Fitting a nanobody to a bacterial acetyltransferase

The target is the bacterial enzyme UDP-4-amino-4,6-dideoxy-N-acetyl-beta-L-altrosamine N-acetyltransferase. The site in question mixes hydrophobic side chains, exposed backbone and charges of both signs, so a binder must cover greasy surface while compensating polar groups for the water they lose. Every structure and outcome here comes from computation, not measurement.

Target sequence: MPRREDCRLRPVAEDDLELVLNWRNSERIRRNMYGDHIISMEEHKAWFNRLKDDSSAVYLLFEVCQTPVGMVYFTDIDRKNSKCFWGFYLGEDNLPRGTGTILGVSGMEYAFEILQIRKLCGEAFQFNSASVKFFQKLGFAREGHFVRHVLKEGVYEDVISFALFKDCWQDRRNELERTAFHV

Starting nanobody: QVQLVETGGGLVQPGGSLRLSCTASGFTFSDYFMNWVRQAPGKGLEWLSLIYTQNNITSYADSVKGRFTISRDNAKNTLYLQMNSLQPDDTAVYFCARSEFIKVRRKLESLDHWGQGTQVTVSS

Computed backbone of the complex, before any changes:
């Protein structure tokens, strides 16, 4: 079980691009993303170069004992309304049980304490039952249901939207830490 | 060798402004979060602000939000802190510091190299 002191977040760097691309293109991860094409290294490098000037997005590697094990990212960062969207995934499928919960809790801490936003928003395909349940486990409230919203492998799929407000998170932060780190 | 050198400190009257600079050398500046930290007389270290590596995403402690502005120029390897509406409680040594990563609840533990600091004194 990872300890809090072994966990850290850092920016994606150029040396990480191959690792991140391989994760993103894996079937396990790609099937749950809006875009389902295989991303080329050229596309990936272009995306990375655009991040350098994009103050509306942050992409972070999650490390345990200095080893990258997943991603957490924040998009559509809206400073006027103090809100953003987030997403996350584990890069490997052989990690200790509970690593995903630690990633989620670490990402929420980053959103509310570093980015200092008011409202953290997420979306998941309705068929992604694991992510839907995970948002609820983390204390997110369902905010919307977009019917037949996104074309995915020939089918228009439903998308569920979730949100968590800073004050709700502050009320639950000790419970979330105990859940993530078994304390 | 990693080096961070702060300049721009001095004596200022209450309500005044100062701009601090931090010149970096010995590392790839654009790969690191940059931070400002201060230490008031007889007090512990207080983290003030950070700025992201390549874009202008910033964060501030509540004590300085709205009055201080962090910025960076990666082409010049320089970090800045614009301090407005200064008050006597802002009197401190101001340090720039870098971090490769963030430990959210332990921000000071993420700082691996520090400058020598520059004195800011706010008094009439």
């Amino acid at each position: 079980m990872p300890r809090r002191e072994d966990c850290r977040l850092r920016p994606v760097a150029e040396d990480d691009l191959e690792l991140v691309l391989n994760w993103r293109n894996s079937e396990r991860i790609r099937r749950n993303m809006y875009g389902d094409h295989i991303i080329s290294m050229e596309e990936h490098k272009a995306w990375f170069n655009r991040l350098k000037d994009d103050s509306s997005a942050v992409y972070l590697l999650f490390e345990v004992c200095q080893t990258p094990v997943g991603m957490v990212y924040f998009t559509d960062i809206d400073r006027k309304n103090s809100k953003c969207f987030w997403g996350f995934y584990l890069g490997e499928d052989n990690l200790p049980r509970g690593t995903g919960t630690i990633l989620g809790v670490s990402g929420m801490e980053y959103a509310f304490e570093i980015l200092q936003i008011r409202k953290l928003c997420g979306e998941a395909f309705q068929f992604n039952s694991a992510s839907v349940k995970f948002f609820q486990k983390l204390g997110f409230a369902r905010e919307g249901h977009f019917v037949r919203h996104v074309l995915k492998e020939g089918v228009y799929e439903d998308v569920i939207s979730f949100a968590l407000f800073k004050d709700c998170w502050q009320d639950r932060r000790n419970e979330l830490e105990r859940t993530a780190f078994h304390v | 060798q990693v080096q961070l050198v702060e300049t721009g400190g001095g004596l200022v009257q209450p309500g005044g402004s100062l701009r601090l600079s931090c010149t970096a050398s010995g590392f790839t500046f654009s790969d690191y979060f940059m931070n400002w930290v201060r230490q008031a007389p007889g007090k512990g270290l207080e983290w003030l602000s950070l700025i992201y590596t390549q874009n202008n995403i910033t964060s501030y402690a509540d004590s300085v939000k709205g009055r201080f502005t962090i910025s960076r120029d990666n082409a010049k390897n320089t970090l800045y802190l614009q301090m407005n509406s200064l008050q006597p409680d802002d009197t401190a040594v101001y340090f720039c510091a870098r971090s490769e990563f963030i430990k959210v609840r332990r921000k000071l533990e993420s700082l691996d190299h520090w400058g020598q600091g520059t004195q800011v004194t706010v008094s009439s």

Numbering runs sequentially along each chain, following no antibody scheme. Each round makes replacements in the template, the best nanobody so far.

Problem 1. Binder S59, in CDR2, touches target I114 and hydrogen-bonds to its backbone. Binder F101, in CDR3, lies against target R8 and R10. Does S59F/F101Y improve binding?

Solution. No, a regression is predicted, and the template stays. The variant cannot be placed reliably on the target. Phenylalanine may be too bulky at 59, but either replacement could be responsible.

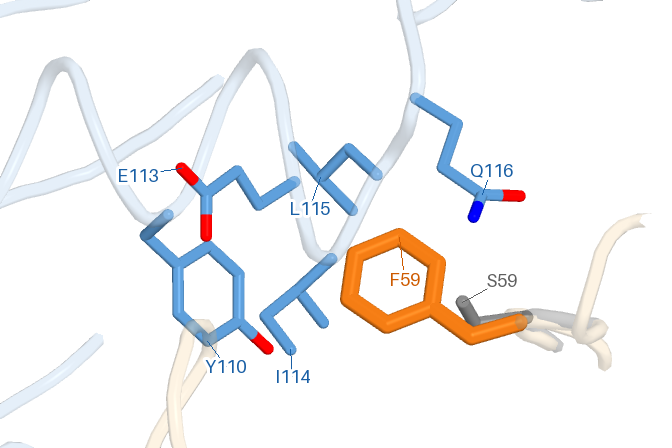
S59F laid onto the template's pose, with the old side chain gray, the new one orange, and target Y110 and E113 to Q116 blue. Throughout, dashed lines are the polar contacts of just the one model drawn; some don't hold up in repeat predictions, and the text doesn't count them.

Problem 2. Binder Y52, in CDR2, contacts target P11, V58 and L60 and hydrogen-bonds to the backbone of target Y59. What's the verdict on Y52L?

Solution. Unfavourable, with weaker predicted binding, so Y52 remains. No dependable pose emerges. Leucine is hydrophobic, but probably lacks the reach and flat surface of an aromatic ring.

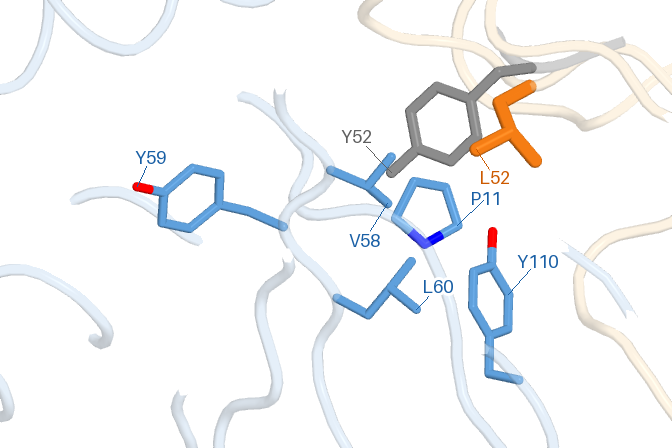
Y52L beside target P11, V58, Y59 and L60.

Problem 3. Binder R105, in CDR3, forms a salt bridge with target E177, close to the target's positive R4 and R173. Binder S59 meets target I114. Evaluate the effect of S59F/R105Y on affinity.

Solution. Predicted affinity decreases, the pose is uncertain, and neither replacement is kept. Lost charge at 105 and crowding at 59 are both plausible causes.

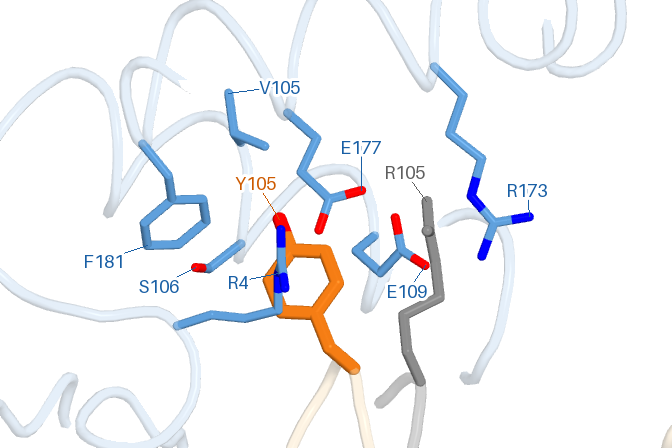
R105Y among target R4, E109, R173 and E177.

Problem 4. Binder V104, in CDR3, rests on the target's helical residues E109, Y110, E113 and I114. Is V104W an improvement?

Solution. No; predicted binding is about the same, and valine stays. Tryptophan contacts target R4, V105, S106, E109 and F181 and hydrogen-bonds to target E177. Binder T53 also reaches target P11, and binder R106 replaces R105 near target R4. The new contacts may simply offset those given up.

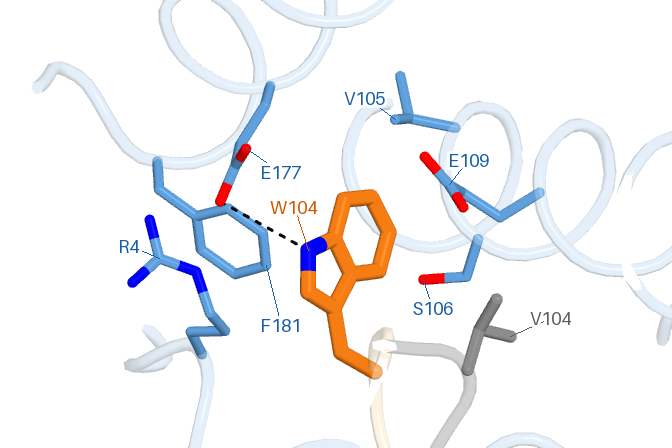
V104W, with the old binder laid onto the new pose, near target R4, E109, E177 and F181.

Problem 5. Binder F33, in CDR1, sits against P11 on a target strand. What's the verdict on F33R?

Solution. Unfavourable: modelled binding weakens, with no trustworthy pose, and F33 is retained. Aromatic rings pair well with proline, and a flexible, charged arginine is probably a poor substitute.

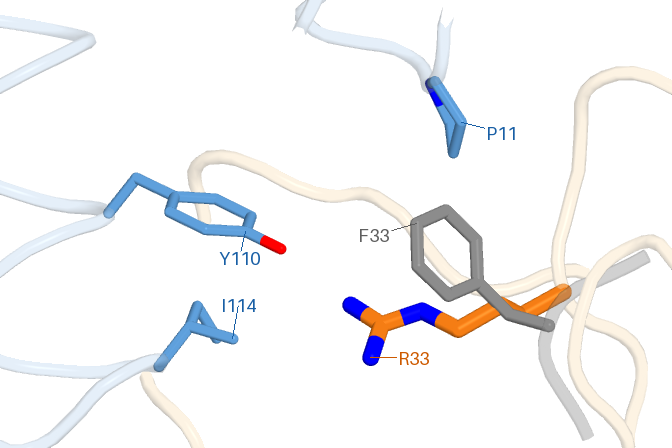
F33R facing target P11, Y110 and I114.

Problem 6. Binder E100, in CDR3, only grazes target R10 and P11. Evaluate the effect of E100P on affinity.

Solution. Predicted affinity increases greatly, and this variant becomes the template. Proline makes the same marginal contacts, so these do not explain the gain. Its ring restricts the backbone and may hold CDR3 in a shape suited to binding.

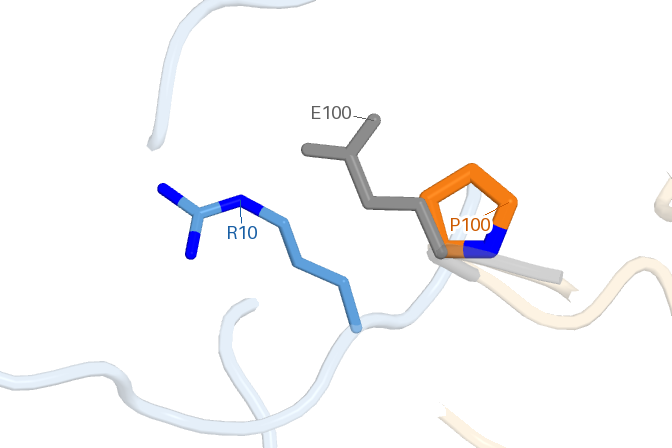
E100P next to target R10.

Problem 7. Binder D31, in CDR1, brushes target P11 and A13. Binder Y52 now touches target P11 and V58, keeping its hydrogen bond to target Y59. Does D31V/Y52F improve binding?

Solution. No, a large regression is predicted, and both are set aside. V31 finds no lasting contact. F52 lacks the hydrogen-bonding hydroxyl and lies against target V58, Y110, I114 and L115. Target Y110 trades binder F33 for I102, and binder I57 leaves target V58. Since F52 remains well packed, D31V may be the costly change, but this pair cannot establish that.

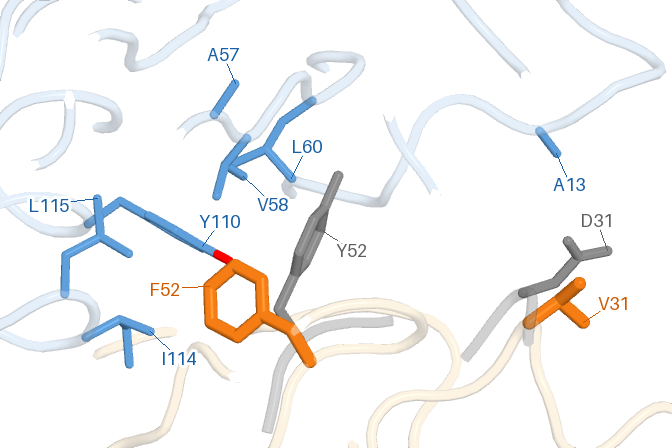
D31V/Y52F with target A13, V58, Y110, I114 and L115.

Problem 8. Binder F33 now contacts target P11 and Y110, while binder Y52 covers target P11 and V58. What's the verdict on F33A/Y52L?

Solution. Unfavourable, with far weaker predicted binding and no reliable placement; the template stands. Removing both rings probably leaves the surface around target P11 poorly covered, though each one's share is unknown.

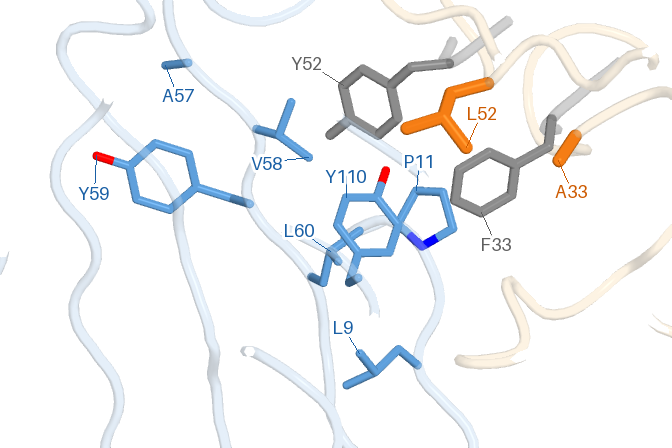
F33A/Y52L around target P11, V58, L60 and Y110.

Problem 9. Binder N56, in CDR2, leans on S55 in a target loop. Evaluate the effect of N56Q on affinity.

Solution. Computed affinity increases, and N56Q joins E100P in the template. Glutamine carries the same amide on a longer arm and only skims target R79, while binder F33 loses touch with target Y110. These contacts offer no clear reason for the gain.

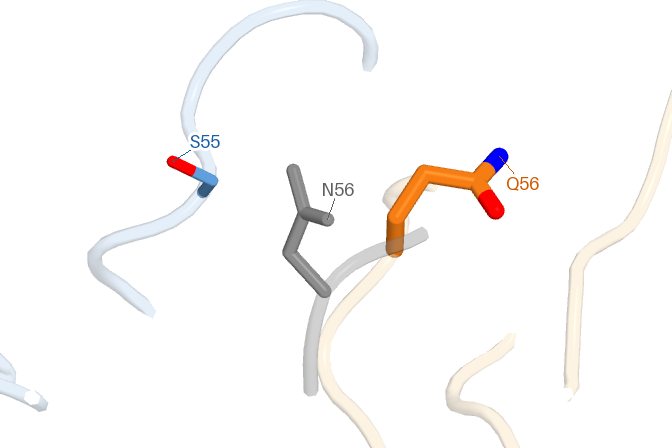
N56Q beside target S55.

Problem 10. Binder R105 now forms salt bridges with both target E109 and E177, still near target R4 and R173. Is R105S an improvement?

Solution. No, the prediction is a large regression with no settled pose, so arginine stays. Short, neutral serine cannot form salt bridges. Pairing with the glutamates apparently outweighs any repulsion from the target's arginines.

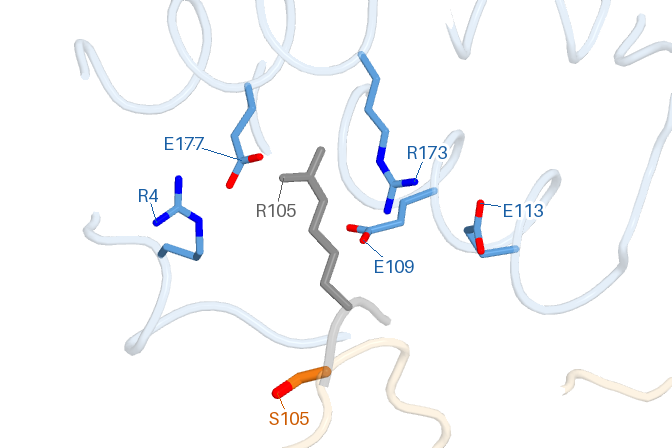
R105S amid target R4, E109, E113, R173 and E177.

Problem 11. Binder S59 still touches target I114 and hydrogen-bonds to its backbone. What's the verdict on S59G?

Solution. Neutral. Predicted binding is essentially unchanged, and serine remains. Glycine loses the hydrogen bond and hardly reaches target I114, while binder Q54 and N55 gain contact with target K52 and S55, respectively. The bond may be worth little, or those gains may compensate.

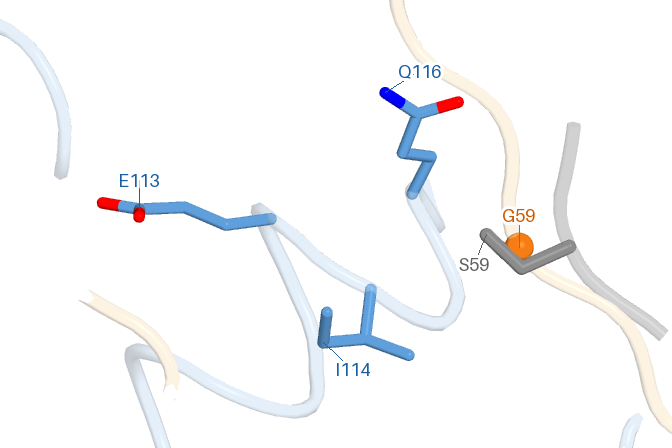
S59G near target E113, I114 and Q116.

Problem 12. Binder V104 nestles against target E109, Y110, E113 and I114. Evaluate the effect of V104H on affinity.

Solution. Modelled affinity decreases, and valine is kept. Histidine contacts target E109 and F181. Binder F33, Q54 and R105 pick up target Y110, K52 and R173, respectively. Like tryptophan, histidine gives up target Y110 and I114, but being smaller and more polar, it probably recovers less in exchange.

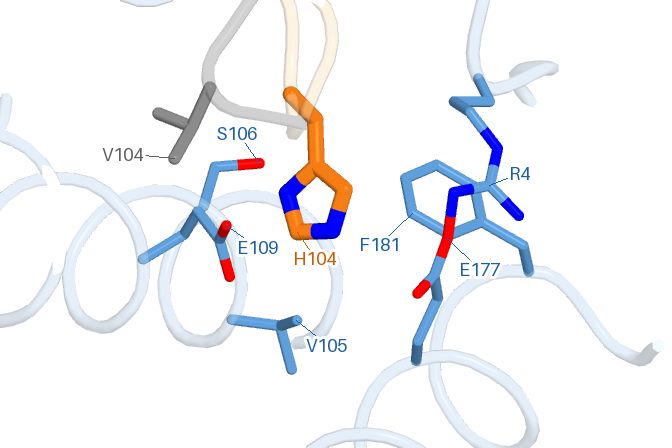
V104H, with the old binder laid onto the new pose, near target E109, E177 and F181.

Problem 13. Binder Y52 contacts target P11 and V58 and hydrogen-bonds to the backbone of target Y59. Its CDR2 neighbour T53 also touches target P11. Does Y52F/T53M improve binding?

Solution. Yes, an improvement is predicted, and both enter the template. F52 settles against target V58, Y110, I114 and L115, while M53 covers target P11. Binder Q54 gains contact with target K52; binder N55 forms a backbone hydrogen bond with that lysine and touches target S55. Binder I102 loses its backbone bond to target L9, and binder I57 and K107 leave target V58 and I114, respectively.

F52 has the same partners in round 7, so the accompanying replacements seem decisive. Methionine may cover the proline that the ring vacates, but D31 and Q56 also distinguish this variant, and no single change can take the credit.

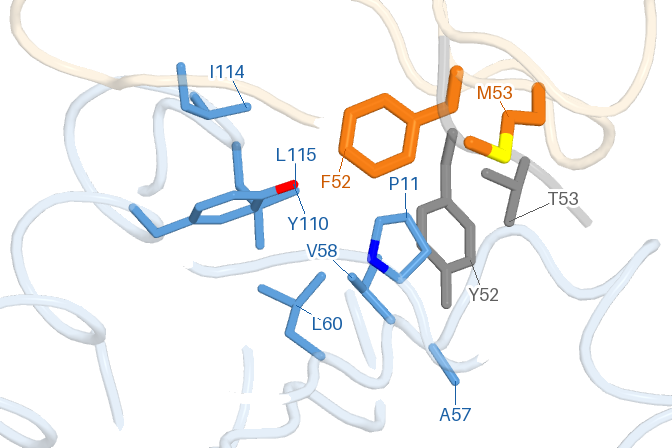
Y52F/T53M against target P11, V58, Y110, I114 and L115.

Problem 14. Binder N55, in CDR2, hydrogen-bonds to the target backbone at K52, D54 and A57. Binder R105 pairs with target E109 and E177. What's the verdict on N55Y/R105K?

Solution. Unfavourable, with far weaker predicted binding, so neither is adopted. Y55 makes no persistent contact. K105 still touches target E109 but forms its salt bridge with target E113 instead. Binder I102 regains target L9 and adds Y110, and binder K107 returns to target I114. Tyrosine probably fits the target loop poorly, and lysine may not span two glutamates as arginine does; their effects cannot be separated here.

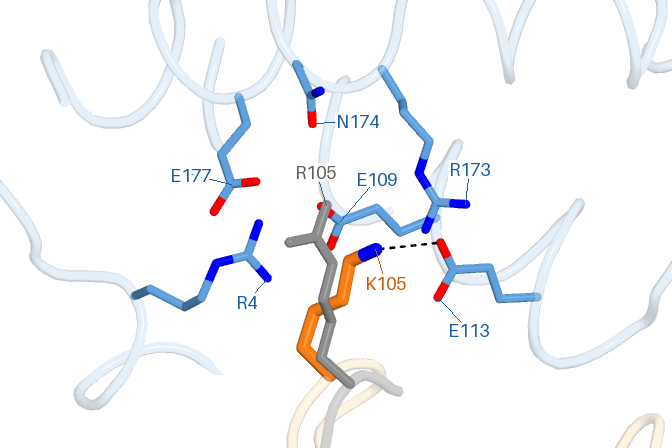
R105K among target E109, E113, R173 and E177.

Problem 15. Binder F33 rests on target P11, as does binder M53. Evaluate the effect of F33A on affinity.

Solution. Predicted affinity decreases sharply, no credible pose is found, and the template is unchanged. Alanine's methyl group presumably leaves a gap over the proline. Together with F33R, this suggests a need for a large nonpolar side chain here.

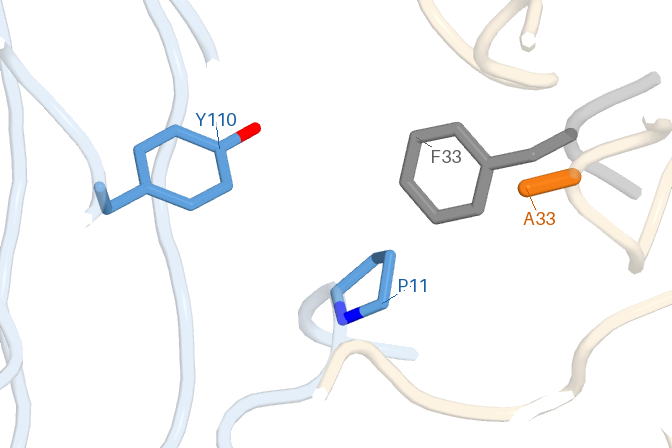
F33A opposite target P11 and Y110.

The best design overall comes from round 13 and carries Y52F/T53M/N56Q/E100P. It is predicted to bind far better than the start, with a confidently modelled interface.

Final sequence: QVQLVETGGGLVQPGGSLRLSCTASGFTFSDYFMNWVRQAPGKGLEWLSLIFMQNQITSYADSVKGRFTISRDNAKNTLYLQMNSLQPDDTAVYFCARSPFIKVRRKLESLDHWGQGTQVTVSS

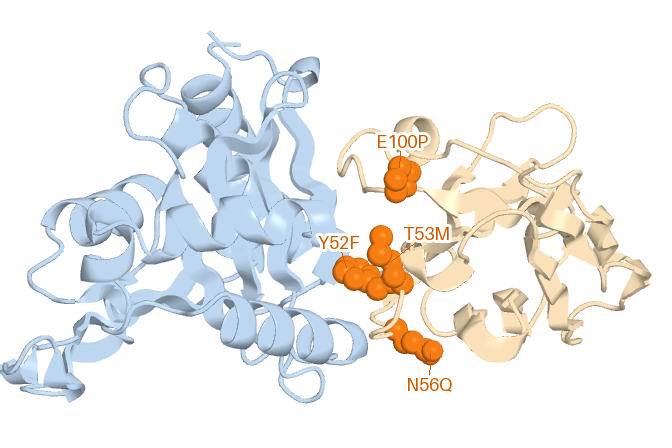
The final complex, with the target pale blue, the binder pale orange and side chains that differ from the start as orange spheres.

Against this target, the predictions favour a hydrophobic centre on the binder: aromatic F33 on target P11, F52 against target V58, Y110, I114 and L115 when accompanied by M53, and V104 on the target helix, where tryptophan is also tolerated. They favour arginine at binder 105, bridging target E109 and E177, along with proline at 100 and glutamine at 56, whose benefits direct contacts do not explain.

Around this centre, binder N55 bonds to the target's loop backbone, and binder 59 accepts serine or glycine. Binder F101 lies on target R8 and R10, and framework residues Y60 and K65 bond to target Q116, though none of these three is tested alone.

The predictions argue against alanine or arginine at binder 33, leucine at 52, histidine at 104 and serine at 105. D31V, N55Y, S59F, F101Y, R105Y and R105K also warrant caution, although each fares poorly only as part of a pair and is never tried singly.